# Editing a nanobody against a DUF1858 protein

The target was a DUF1858 domain-containing protein from Lactobacillales.

Target sequence: MNTIYLEDSVYTTITEHPEVKDLLVEIGFKPLNQPQMVHTVGRITNLIKGSKIAKVPLETIVETLEMNGYIVKESRD

Starting nanobody, numbered sequentially along the chain: QLQLVESGGGLVQAGGSMRLSCAASRNTDDFWVGWHRQAPGKQRELVAKIIQTLIRYADSVKGRFTISRDNTKNTVYLQMNSLKVEDTAVYYCAARDFDVKRRYWGQGTQVTVSS

All structures and binding effects here were predicted by computation, not measured at the bench.

## The three binding loops

The first step, D29Y/R56E/F98N, was predicted to weaken binding, so the starting design remained the parent, the design that received the next edits. In CDR3, Phe98 had rested against target Glu7, Ile48 and Lys49. In CDR2, Arg56 had hydrogen-bonded to the target's Val72 backbone, while Asp29 in CDR1 had grazed target Lys52. The variant had no reliable pose, though trading a ring for a small amide plausibly cost packing.

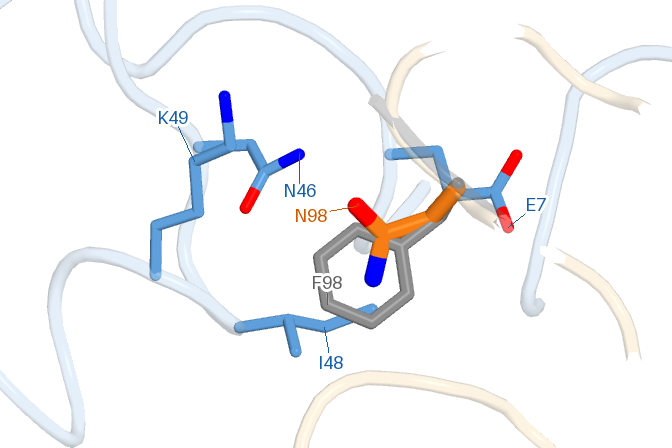
F98N is shown near target Glu7, Asn46, Ile48 and Lys49, with the old side chain gray, the new one orange and target residues blue. Dashes in these pictures mark polar contacts in a single prediction; the discussion ignores those that don't recur across predictions.

With W32Y/T53Y/R56L, predicted affinity fell. Each original side chain had hydrogen-bonded to the target: Trp32 to Glu7 and Glu74, Thr53 to Glu59, and Arg56 to the backbone. The new arrangement was uncertain, and no one edit could be blamed.

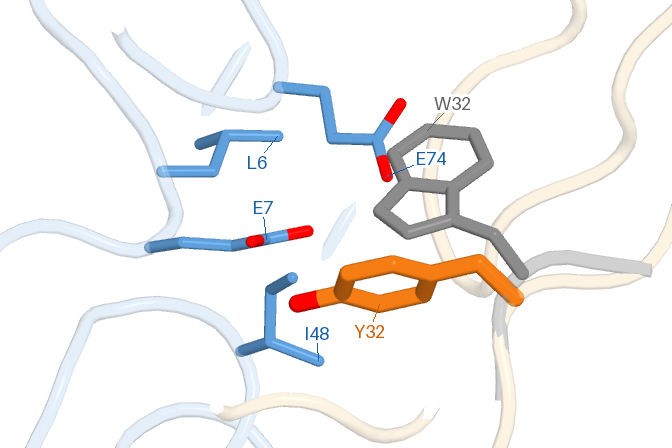
W32Y is overlaid on the parent's pose beside target Glu7 and Glu74.

I51Y, alone, was disfavored by the calculation. Ile51 in CDR2 had nestled against target Ile48. Tyrosine may have been too bulky there, although no dependable pose emerged to show it.

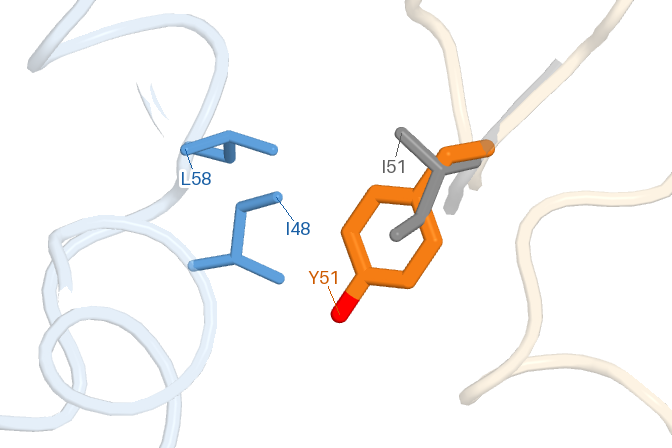
I51Y is shown with target Ile48 and Leu58.

T53E left predicted binding about the same and was not kept. Threonine's hydrogen bond to target Glu59 gave way to packing along target Pro57, Leu58 and Glu59, with hydrogen bonds to the backbone of the latter two. Extra contacts did not guarantee a gain.

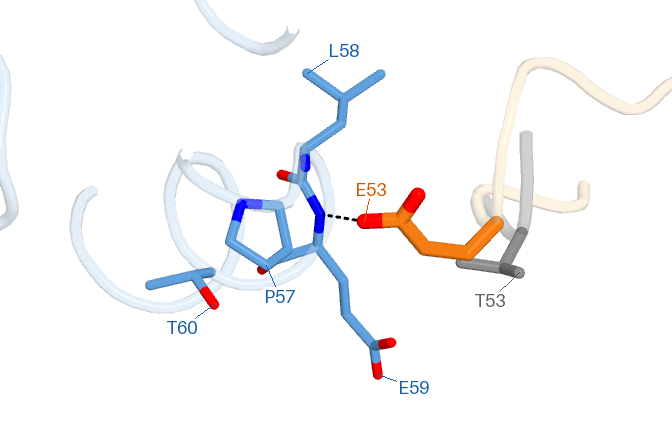
T53E is shown with target Pro57, Leu58 and Glu59.

The next step, W32F/Q52D/R56I, weakened the modelled interaction. It removed the hydrogen-bond donors of binder Trp32 and Arg56, and put a charge where Gln52 had leaned on the target's hydrophobic Leu58. Any of these could have mattered, but the variant could not be placed reliably.

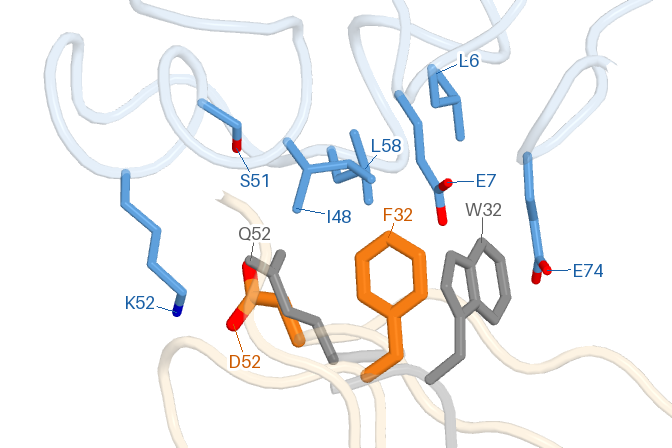
W32F/Q52D is shown with target Glu7, Lys52, Leu58 and Glu74.

Q52I/R96T/D99E was expected to give a weaker binder. Gln52 had touched target Leu58, while CDR3 had supplied salt bridges from Arg96 to target Glu7 and Glu74, and from Asp99 to target Lys49. The new contacts were unresolved, but a short, neutral threonine could not have replaced arginine's charge pairing.

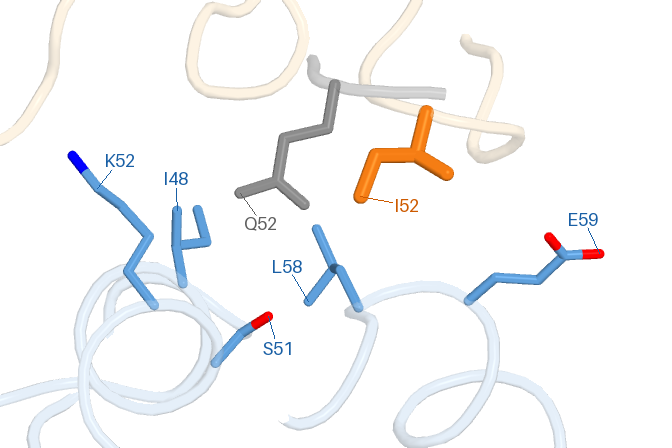
Q52I is shown with target Ile48, Lys52 and Leu58.

## Along the target's helices

I51V/T53D was predicted to strengthen binding, and this design became the parent. Val51 only brushed target Ile48 and Leu58. Asp53 lay against target Pro57 and Leu58 and hydrogen-bonded to the backbone of Leu58 and Glu59, as aspartate often does near the start of a helix. Binder Gln52 also gained a hydrogen bond to the target's Ile48 backbone and contact with its Lys52. Glu53 had made similar backbone bonds without benefit, so the shorter acid, the smaller valine or both may have let the loop settle better.

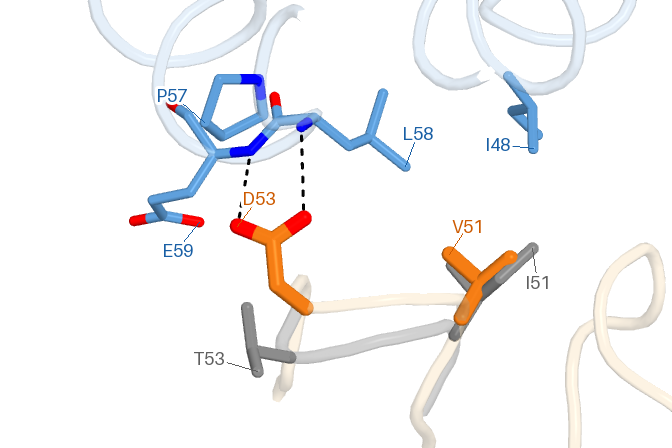
I51V/T53D is shown with target Ile48, Pro57, Leu58 and Glu59.

With D99W, predicted affinity rose, and the edit was carried forward. This CDR3 position exchanged its salt bridge to target Lys49 for packing across target Thr45, Asn46 and Lys49. The broad ring apparently more than repaid that loss, even though binder Asp30 and Gln52 also let go of target Lys52.

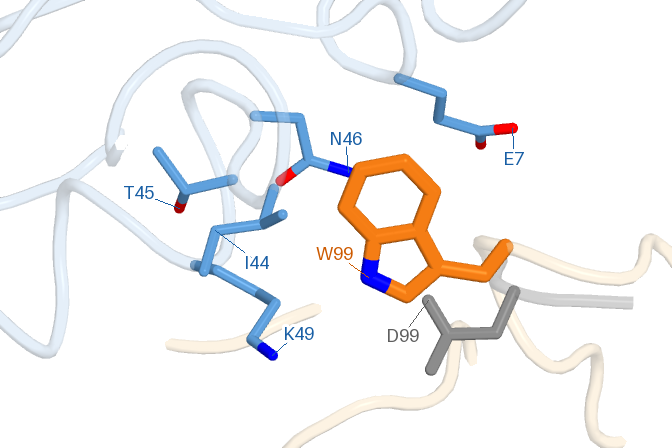
D99W is shown with target Thr45, Asn46 and Lys49.

L54D/R96L/F98Y was strongly disfavored by the calculation. Leu54 had covered target Leu58, Glu59 and Val62, and Phe98 had met target Glu7 and Ile48. No trustworthy pose resulted, but aspartate probably suited that greasy, partly acidic patch poorly, and Leu96 could not keep arginine's salt bridges.

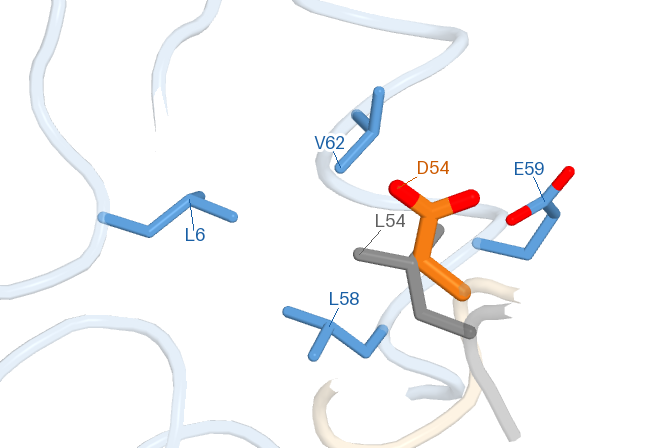
L54D is overlaid on the parent's pose beside target Leu58, Glu59 and Val62.

## Around target Glu7 and Glu74

The modelled interaction got weaker with W32F/R96Y/W99D. Phe32 touched target Leu6, Ile48 and Glu74 but lacked tryptophan's hydrogen bonds. Tyr96 replaced the salt bridges with a hydrogen bond to target Glu7 and contact with target Ser75, while Asp99 paired again with target Lys49.

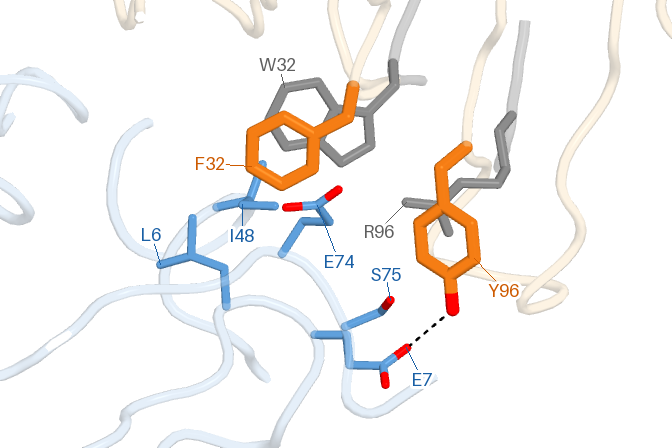
W32F/R96Y is shown with target Glu7, Glu74 and Ser75.

W32F by itself made predicted affinity fall sharply. The ring again offered packing without hydrogen bonds, and binder Arg96 lost its bridge to target Glu74. Phenylalanine may have fitted poorly beside these acids, though the contacts did not explain the size of the drop.

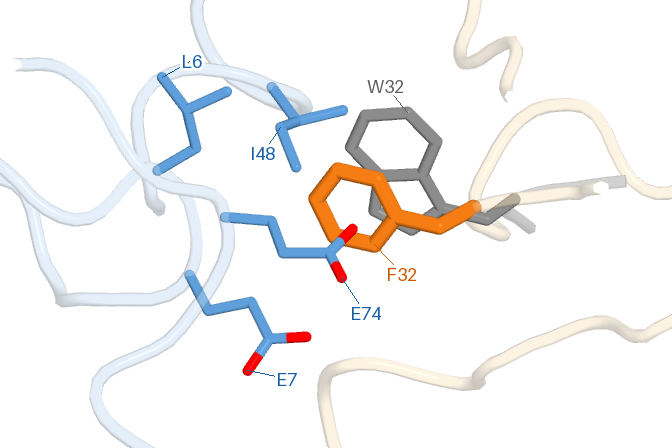
W32F is shown with target Leu6, Glu7, Ile48 and Glu74.

R96Y/W99D was expected to give a much weaker binder. Both new residues behaved as in the triple edit, and binder Trp32 lost its hydrogen bond to target Glu7. Each part of that triple edit had fared worse than the whole, so the effects did not simply add.

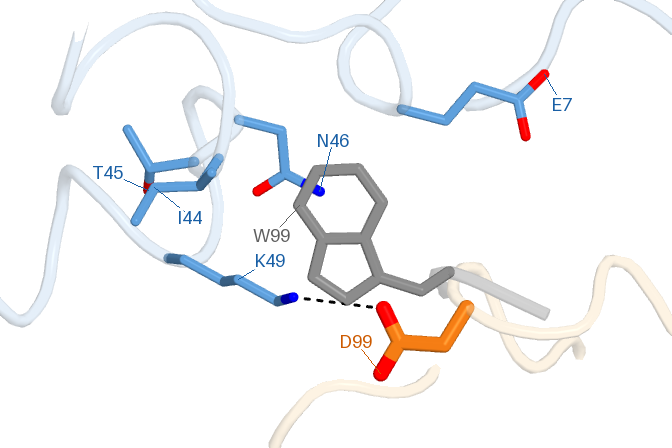
W99D is shown with target Thr45, Asn46 and Lys49.

R96Y alone was predicted to weaken binding greatly. Although its pose was uncertain, this step isolated position 96 and suggested that target Glu7 and Glu74 needed a positive partner there.

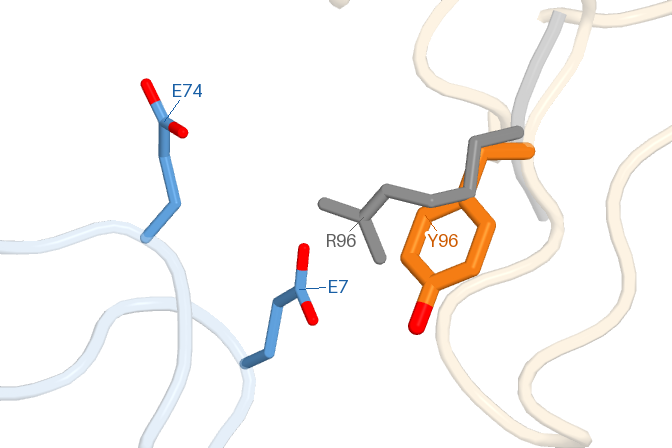
R96Y is shown with target Glu7 and Glu74.

## Target Ile48, Lys52 and their surroundings

The calculation disfavored V51L/Q52Y/R96K. Leu51 and Tyr52 both pressed against target Ile48 and Leu58, and Lys96 kept the salt bridges. However, Gln52's backbone hydrogen bond disappeared, and target Lys52 switched partners from binder Asp29 to Asp30. The larger side chains may have crowded CDR2, but the contacts gave no clear cause.

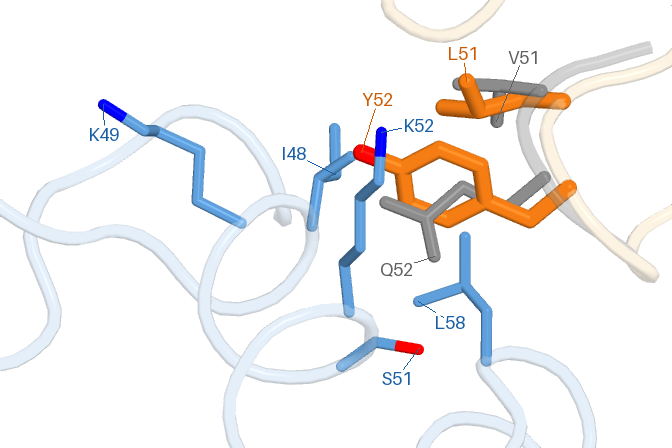
V51L/Q52Y is shown with target Ile48, Lys52 and Leu58.

W32A/Q52L/W99D was predicted to strengthen binding greatly, and this design became the parent. Ala32 made no lasting target contact, Leu52 traded glutamine's hydrogen bond for packing against target Ile48 and Lys52, and Asp99 regained its bridge to target Lys49. Elsewhere, binder Asp30 paired with target Lys52, Val51 settled onto target Ile48, and the binder's own Lys49 lay against target Glu74.

As with W32F, the Trp32 hydrogen bonds and the bridge from Arg96 to target Glu74 vanished, so neither was indispensable. Perhaps removing the ring made room while leucine improved the hydrophobic fit, but no edit could be credited separately.

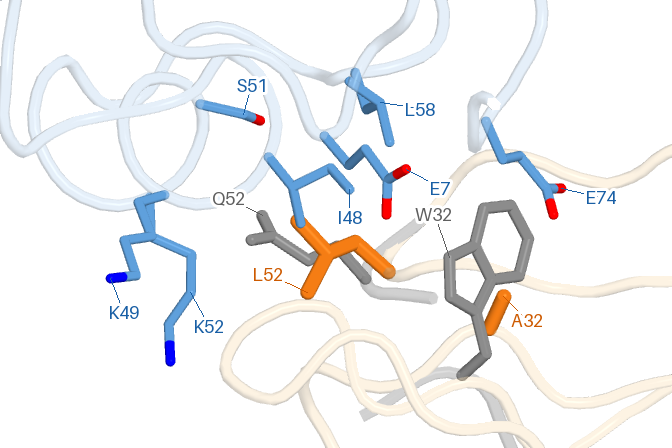
W32A/Q52L is shown with target Glu7, Ile48, Lys52 and Glu74.

With R96Q, the modelled interaction became far weaker. Arginine had bridged to target Glu7 and rested on target Ser75, whereas neutral glutamine scarcely reached Glu7. CDR2 also lost some packing, and its Asp53 sat near the like charge of target Glu59. Again, the positive charge at 96 seemed important.

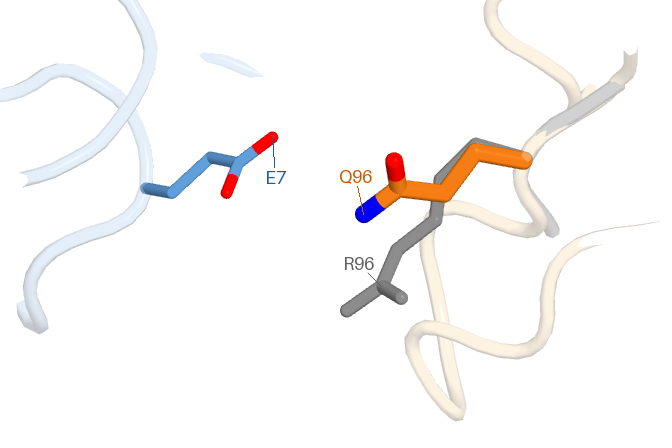
R96Q is shown beside target Glu7, with the parent overlaid on the variant's pose.

D30E/L54Y/F98Y lowered predicted affinity. Glu30 lost aspartate's bridge to target Lys52, while Tyr54 kept leucine's partners. Tyr98 shifted from target Glu74 toward target Lys49 and gained a backbone hydrogen bond with target Asn46. The lost bridge or the added bulk may have outweighed that gain.

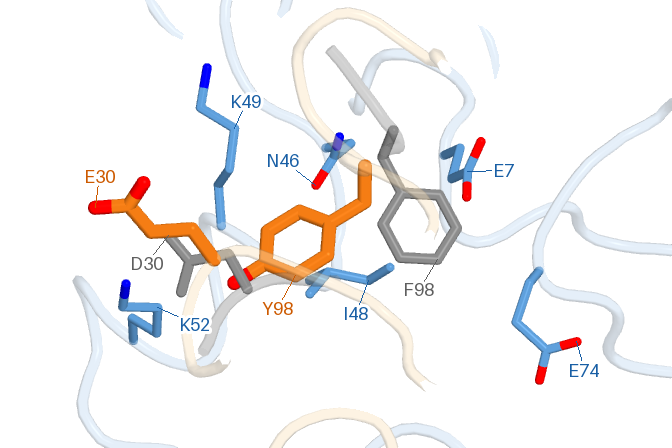
D30E/F98Y is shown with target Glu7, Asn46, Lys49 and Lys52.

## The whole interface

The best design overall carried W32A/I51V/Q52L/T53D and was expected to be a far stronger binder than the start.

Final sequence: QLQLVESGGGLVQAGGSMRLSCAASRNTDDFAVGWHRQAPGKQRELVAKIVLDLIRYADSVKGRFTISRDNTKNTVYLQMNSLKVEDTAVYYCAARDFDVKRRYWGQGTQVTVSS

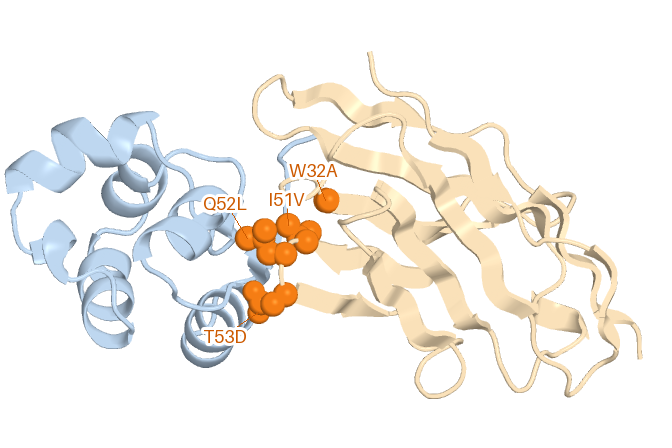
The final complex is shown with the target pale blue, the binder pale orange and side chains that differ from the start as orange spheres.

The predictions favored aliphatic side chains in CDR2, with Val51, Leu52 and Leu54 covering target Ile48, Leu58 and Val62, and a short acid at 53 meeting the helix backbone. Phe98 added a ring against target Glu7, Ile48 and Glu74. Complementary charges surrounded this packing: binder Asp30, Lys49, Arg56, Arg96 and Asp99 paired with target Lys52, Glu74, Glu59, Glu7 and Lys49, respectively. Arginine at 96 had the clearest support. Position 99 accepted either an acid or tryptophan, and alanine at 32 was favored in combination with Leu52 and Asp99.

The clearest things to avoid, by these calculations, were neutral replacements for Arg96, phenylalanine at 32 and tyrosine at 51. Acids at 52 or 54 and asparagine at 98 were also disfavored, although they were only tried alongside other edits.